Engineer: How can a small helical binder satisfy a site that mixes exposed backbone, hydrophobic side chains and an acidic rim?

The target is peptide deformylase: MIRPIMTNRTFLSLPSSAATAADAQTAQDLLDTLAAHAHECVGMAANMIGTAKRIIVFDDEGTPRVMFNPEIVSRSGAYEAEEGCLSLPGSRRATRHRTIKVRFEDRDFQPREQTFAGFTAQIIQHEIDHCNGILI

The starting minibinder has 64 residues: DEIKAEMKSLAYYAKRYYKNTGNEEAKEYYEKLKKYMESGEITEEMIEFLEKVRKFINEKLKFF

A model of the two together, with the target as the first chain:
């Protein structure tokens, strides 16, 4: 189901809690909501649809991906980026890494560990910041 | 290596932006990155171009 976008900054500043397999509908709502905004947006965290759970979705170079409980376990190639969030005014600077290794549960809640690079890695880092309550 | 992986990533999102908007600058970036990915060498010119494309993509594509 497509969900309304959360814009309350107090809510968005709250760290999200761990997701479980019971959160499968939130993950589907995230995918549906990202697809509805695909013309302008490449990634979304669950708090953006009003659910403070550690779930992100993004365009993985043409494939919609879900990550439950994403955790960056290694990173390299630091650079500075200026990023905007569609639910927040303006843009903000962030340190990003060109290559990251991420541990997560997939759409079927199966544990995965995978390396991501480039702008795809930047998307993931942005959405993990939202899971941590960072207004980016 | 990390540079070639970044080229591949940026080429995809530049092509996506071109397909969505018709932006000719995005098309140019996509096509030039494809040529660079075929090269066996990584040059300073290529690295500078990657930074230019990254800035462009950060400006044009947004997150939630």
């Amino acid at each position: 189901m497509i969900r309304p976008i959360m814009t309350n900054r107090t809510f968005l500043s709250l760290p999200s809690s761990a997701a479980t397999a019971a959160d499968a509908q939130t993950a589907q709502d995230l995918l549906d909501t990202l697809a509805a905004h695909a013309h302008e947006c490449v990634g979304m965290a669950a708090n953006m649809i009003g659910t403070a759970k550690r779930i992100i979705v993004f365009d993985d170079e043409g494939t919609p991906r879900v990550m439950f409980n994403p955790e960056i376990v290694s990173r390299s190639g630091a650079y500075e980026a200026e990023e905007g969030c569609l639910s927040l005014p303006g843009s903000r600077r962030a340190t990003r890494h060109r290559t990251i290794k991420v541990r997560f549960e997939d759409r079927d809640f199966q544990p995965r560990e995978q390396t991501f690079a480039g702008f795809t890695a930047q998307i993931i880092q942005h959405e993990i910041d939202h899971c941590n309550g960072i207004l980016i | 290596d990390e540079i070639k992986a970044e080229m591949k990533s940026l080429a995809y999102y530049a092509k996506r932006y071109y397909k969505n908007t018709g932006n000719e600058e995005a098309k140019e970036y996509y096509e030039k990155l494809k040529k660079y990915m075929e090269s066996g060498e990584i040059t300073e010119e290529m690295i500078e171009f990657l930074e230019k494309v990254r800035k462009f993509i950060n400006e044009k594509l947004k997150f939630f």

Analyst: It has to pair polar groups while covering nonpolar surface, here using its first and third helices and its tail. Every structure and binding outcome is computed from a modelled interface, not measured.

Engineer: In the first round, how would the binder changes Arg16→Glu, Arg54→Leu and Phe64→His affect the interaction?

Analyst: They are predicted to weaken it greatly. Binder Arg16 forms a salt bridge with target Asp59 and hydrogen bonds to the backbone of Ala38 and Cys41, whereas glutamate finds no steady partner. That loss is a plausible cause, though the changes aren't separated. Leu54 and His64 both still touch the target.

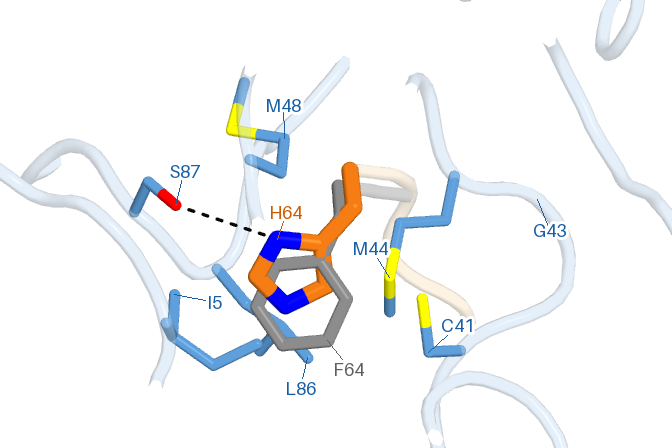
Phe64→His, with the old side chain gray, the new one orange, and target residues including Met44, Met48 and Ser87 blue. Each close-up shows one of several predicted models, with close polar atoms joined by dashes; the text counts only contacts that most of the models share.

Engineer: Describe what Arg16→Lys, Arg54→Tyr and Phe64→Gln do to affinity.

Analyst: Predicted affinity falls. Binder Lys16 keeps the salt bridge to target Asp59 but lacks arginine's bonds to the backbone. Binder Gln64 gains a hydrogen bond to target Ser87 while leaving Ile5, His37 and Cys41. No single change can be blamed.

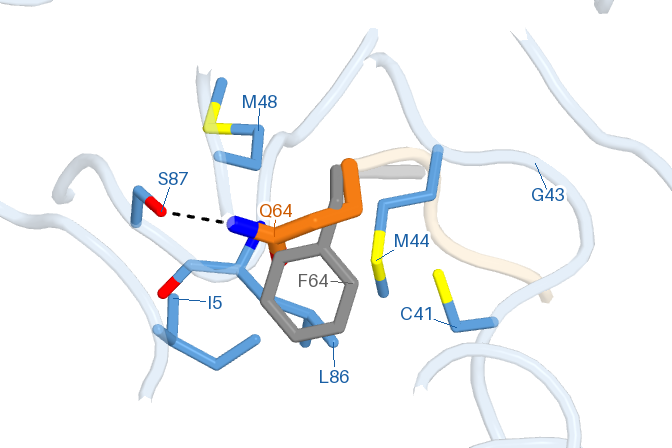
Phe64→Gln among target Met44, Leu86 and Ser87.

Engineer: How does Tyr13→Glu compare with the starting design?

Analyst: It falls far short in predicted affinity. This first-helix tyrosine lies against target Glu61, Phe119, Thr120 and Ile123, and hydrogen bonds to Thr120 and the backbone of Asp59 and Glu61. Glutamate keeps only the Phe119 packing and brings negative charge near Asp59, probably adding repulsion.

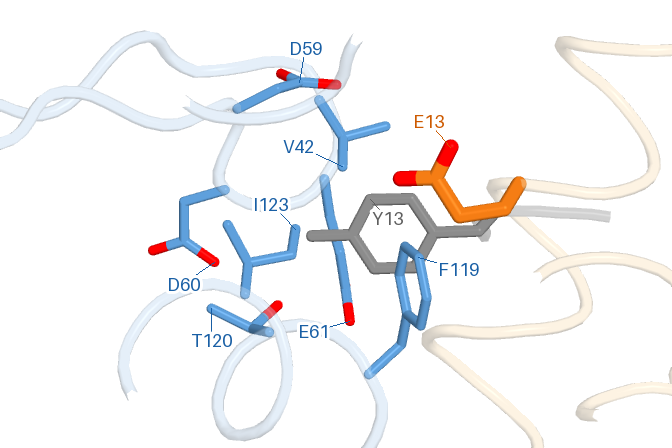
Tyr13→Glu near target Asp59, Glu61 and Phe119.

Engineer: Do Asn20→Phe, Phe63→Ile and Phe64→Arg improve binding?

Analyst: No, predicted binding stays about the same, so the starting design remains. Binder Phe20 settles against target Ala38 and His39. In the tail, Ile63 loses target Val42 and Glu83, while Arg64 keeps the backbone pairing with target Gly43. Gains and losses may cancel.

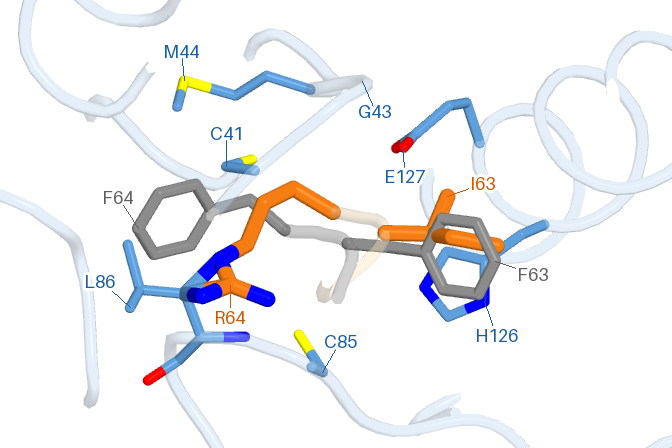
Phe64→Arg and Phe63→Ile near target Gly43, Leu86 and His126.

Engineer: Determine whether binding rises after Leu10→Arg.

Analyst: No, it is predicted to fall. Both side chains reach from the first helix to target Phe119, and arginine also touches Gly118, so the contacts don't explain the decline.

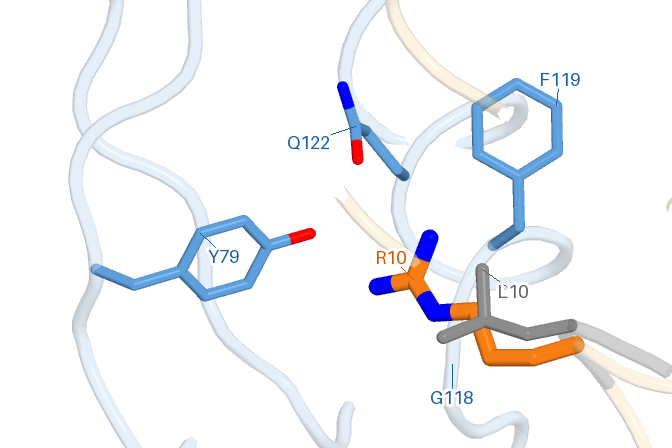
Leu10→Arg beside target Gly118 and Phe119.

Engineer: How would Tyr12→Pro alter the interaction?

Analyst: It is expected to weaken it. Binder Tyr12 covers target Asp59, Glu61 and Gly62, hydrogen bonding to Asp59 and the Gly62 backbone. Proline touches only Glu61. Having no amide hydrogen, it may also disturb the first helix, where Glu6 loses its salt bridge to target Arg98.

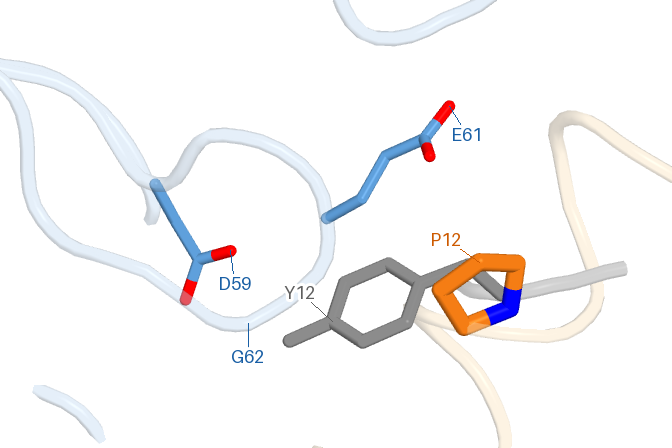
Tyr12→Pro beside target Asp59, Glu61 and Gly62.

Engineer: Describe the effect of Phe64→Asn.

Analyst: Predicted affinity rises, making this the best design so far. The binder's terminal residue gives up contact with target Ile5, His37 and Cys41 but stays against Met44, Met48 and Leu86. Its backbone now pairs with target Ala45 as well as Gly43, and it gains hydrogen bonds to Leu86 and Ser87. A smaller side chain may let the terminus seat more closely.

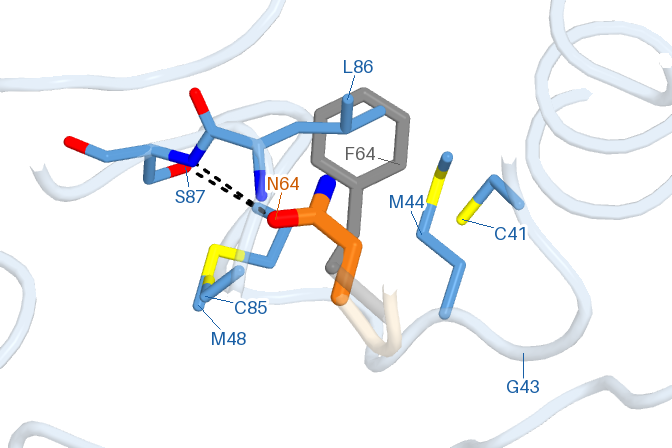
Phe64→Asn among target Gly43, Met44, Leu86 and Ser87.

Engineer: With Asn64 carried forward, how does Lys62→Leu compare?

Analyst: It closely matches that design in predicted affinity and isn't kept. Either tail residue pairs its backbone with target Glu40 and Val42 and rests against Gly84 and Leu86, which suggests that lysine's charge adds little.

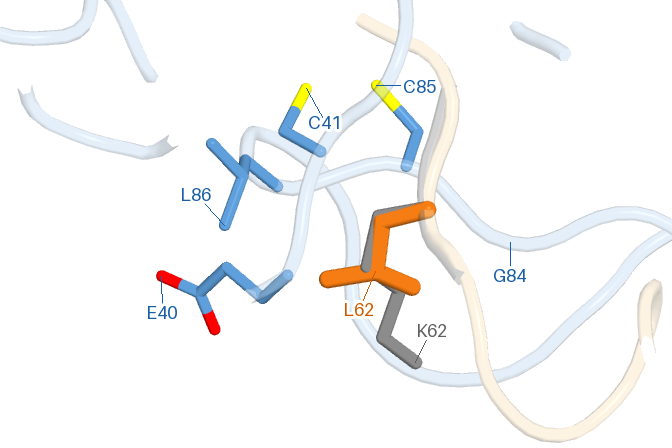
Lys62→Leu near target Glu40, Gly84 and Leu86.

Engineer: Does Arg54→Asp make it bind better?

Analyst: No, modelled binding is worse. This third-helix arginine sits close to the positive target Arg98, so an acid might seem attractive. But arginine also leans on target Tyr79 and Phe119, whereas aspartate only grazes Gln122. The lost packing probably outweighs any relief of repulsion.

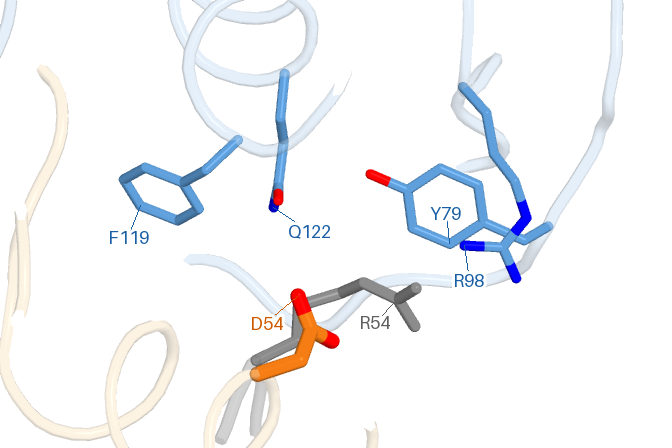
Arg54→Asp near target Tyr79, Arg98 and Phe119.

Engineer: Determine whether Lys8→His raises binding.

Analyst: No, predicted binding stays flat, and lysine remains. On the first helix, a salt bridge to target Glu61 becomes a hydrogen bond to the same residue, apparently an even trade.

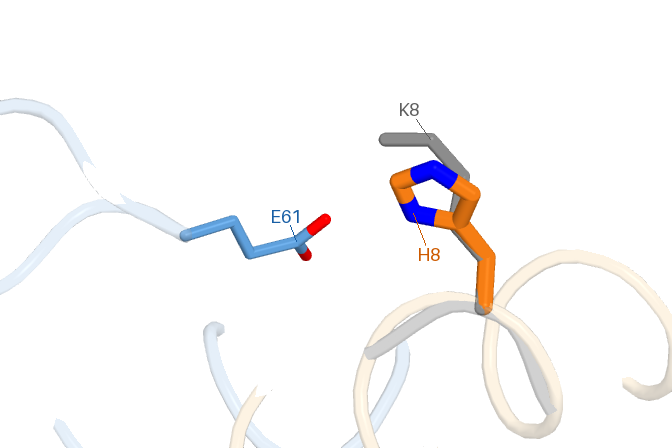
Lys8→His beside target Glu61.

Engineer: What would Asn64→Ala do to the interaction?

Analyst: It is predicted to strengthen it, and Ala64 is carried forward. Asparagine's hydrogen bonds to target Leu86 and Ser87 disappear, yet alanine keeps the backbone bonds to Gly43, Ala45 and Glu127 and still touches Met44, Met48 and Leu86. Binder Phe63 also regains backbone pairing with target Leu86. A methyl group may be enough here, without the cost of stripping water from an amide.

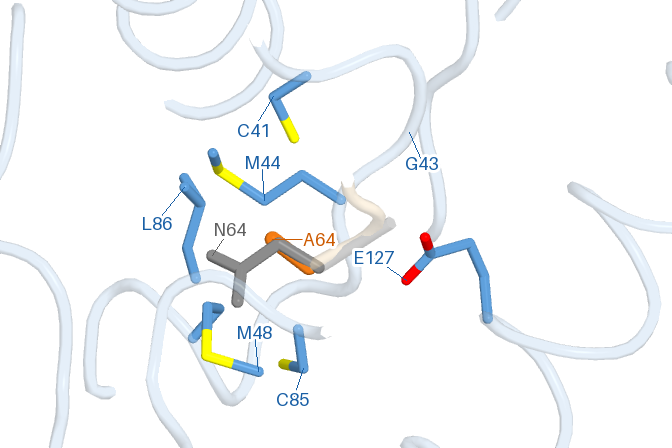
Asn64→Ala among target Met44, Met48, Leu86 and Glu127.

Engineer: Describe how affinity responds to Phe63→Met.

Analyst: Predicted affinity holds steady, so the change isn't adopted in this round. Methionine loses the ring's contacts with target Val42, Phe119 and Gln122 but retains Glu83, Ile123 and His126, along with backbone pairing to Gly84 and Leu86. An aromatic ring seems optional at this tail position.

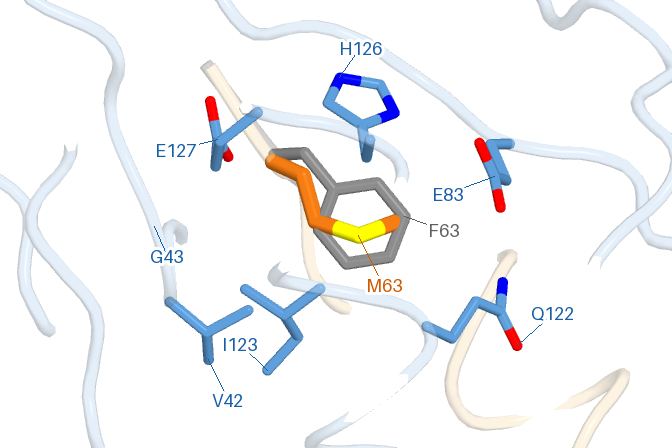
Phe63→Met among target Glu83, Ile123 and His126.

Engineer: How does a variant with Glu6→Gln, Tyr12→Arg and Ile57→Met compare with the best design so far?

Analyst: Its predicted affinity is far lower. Binder Gln6 cannot keep the salt bridge to target Arg98. Binder Arg12 gains one with target Glu61 but loses tyrosine's hold on Asp59 and Gly62, while binder Met57 still touches target Phe119. The first-helix losses look the likelier cause, though none is isolated.

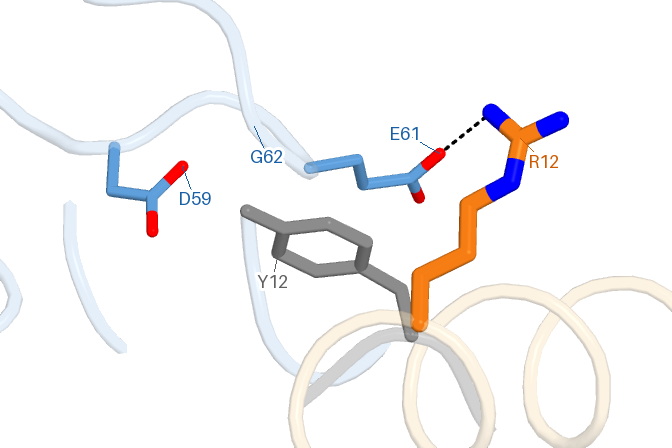
Tyr12→Arg beside target Asp59, Glu61 and Gly62.

Engineer: Do Glu6→Ala, Tyr12→Ala and Arg54→Asn help?

Analyst: No, computed binding is much worse. The shorter side chains give up, respectively, the salt bridge to target Arg98, the hydrogen bonds to Asp59 and Gly62, and the packing against Tyr79. Any of these losses could contribute.

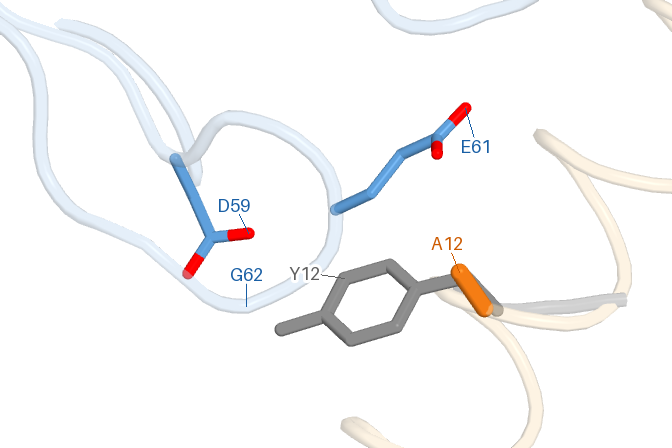
Tyr12→Ala beside target Asp59, Glu61 and Gly62.

Engineer: Determine whether binding rises with Arg54→Tyr, Ile57→Leu and Phe63→Met.

Analyst: Yes, it is predicted to rise, and all three are kept. Binder Tyr54 spreads over target Tyr79, Gly118 and Phe119 and removes a positive charge near Arg98. Binder Leu57 touches target Phe119 as isoleucine does, and binder Met63 keeps the tail's backbone pairing. Methionine alone makes little difference, so tyrosine is a plausible contributor. It is never tried by itself, however, and also appears in the second round's poorer combination.

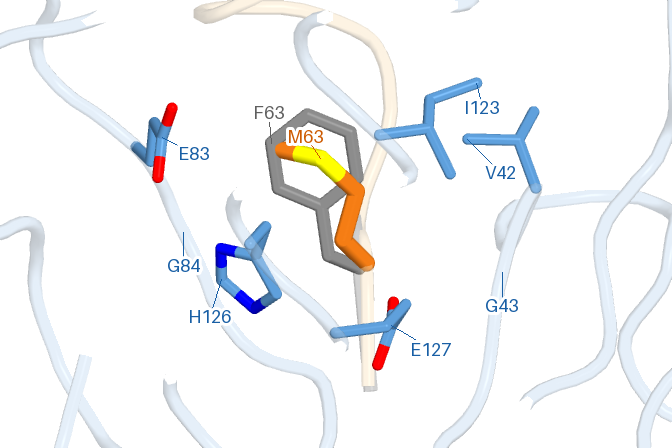
Phe63→Met near target Glu83, Gly84, Ile123 and His126.

Engineer: From there, how would Tyr13→Trp, Asn58→Gly and Met63→Leu affect the interaction?

Analyst: They are expected to weaken it. Binder Trp13 loses tyrosine's bonds to the backbone of target Asp59 and Glu61. Binder Gly58 loses the hydrogen bond to target Gln122 and may loosen the third helix. Leucine reproduces methionine's contacts, so suspicion falls on the other changes.

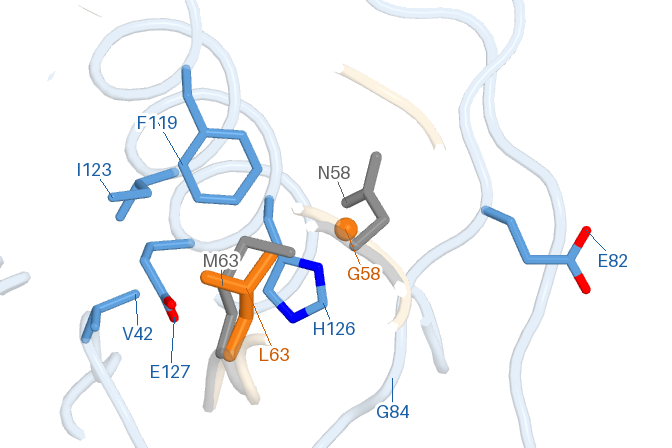
Met63→Leu and Asn58→Gly near target Glu82, Ile123 and His126.

Engineer: Describe the effect of Ala64→Leu.

Analyst: Predicted affinity falls. Leucine reaches target Cys41 but loses Met48 and the backbone pairing with Ala45, and neighbouring binder Met63 loses its pairing with target Gly84. The extra bulk probably shifts the tail.

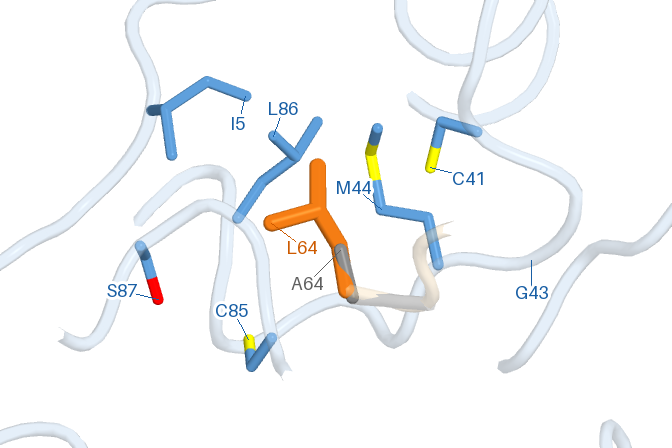
Ala64→Leu among target Cys41, Gly43, Met44 and Leu86.

Engineer: How does Tyr13→His compare with the best design so far?

Analyst: It falls short in predicted affinity. Histidine still touches target Phe119 and hydrogen bonds to Thr120, but loses the packing against Val42, Glu61 and Ile123 and the bonds to the Asp59 and Glu61 backbone. The smaller ring seems unable to span this patch.

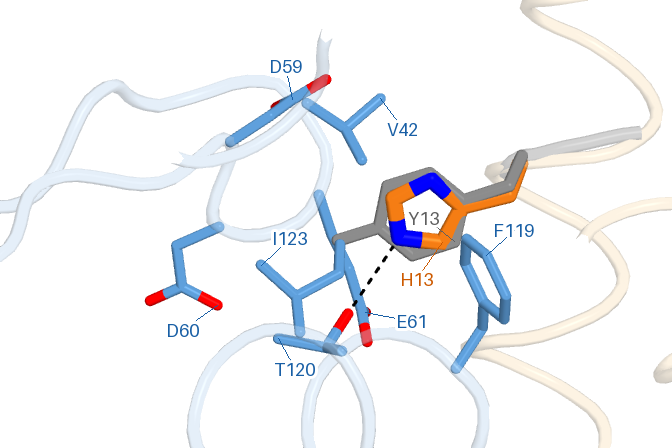
Tyr13→His near target Asp59, Glu61, Phe119 and Thr120.

Engineer: Which design is best overall?

Analyst: The one carrying Arg54→Tyr, Ile57→Leu, Phe63→Met and Phe64→Ala. It is predicted to bind far better than the start, and its interface is modelled with confidence.

Its sequence is: DEIKAEMKSLAYYAKRYYKNTGNEEAKEYYEKLKKYMESGEITEEMIEFLEKVYKFLNEKLKMA

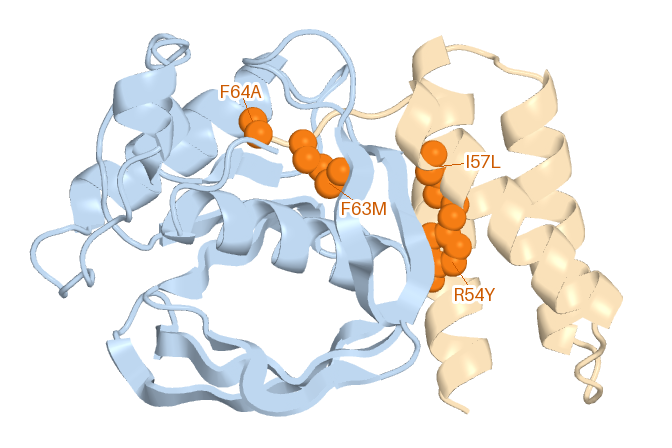
The final complex, with the target pale blue, the binder pale orange and side chains that differ from the start as orange spheres.

Engineer: So what does this target want from a binder?

Analyst: The predictions favor a tail that pairs backbone to backbone, joining binder position 62 to target Glu40 and Val42, position 63 to Gly84 and Leu86, and position 64 to Gly43 and Ala45. Position 62 accepts lysine or leucine, and 63 suits phenylalanine or methionine. At 64, small does best, with alanine ahead of asparagine, leucine and phenylalanine.

On the binder's first helix, they favor tyrosines at 12 and 13, which combine packing with hydrogen bonds along the acidic rim. Combined changes give less direct support for binder Glu6 opposite target Arg98 and binder Arg16 opposite target Asp59. The same caution applies to the third helix, where Tyr54 and Leu57 cover target Phe119 and binder Asn58 bonds to target Gln122.

They disfavor glutamate or histidine at binder position 13, proline at 12, arginine at 10, aspartate at 54, and terminal bulk that costs the tail its backbone pairing.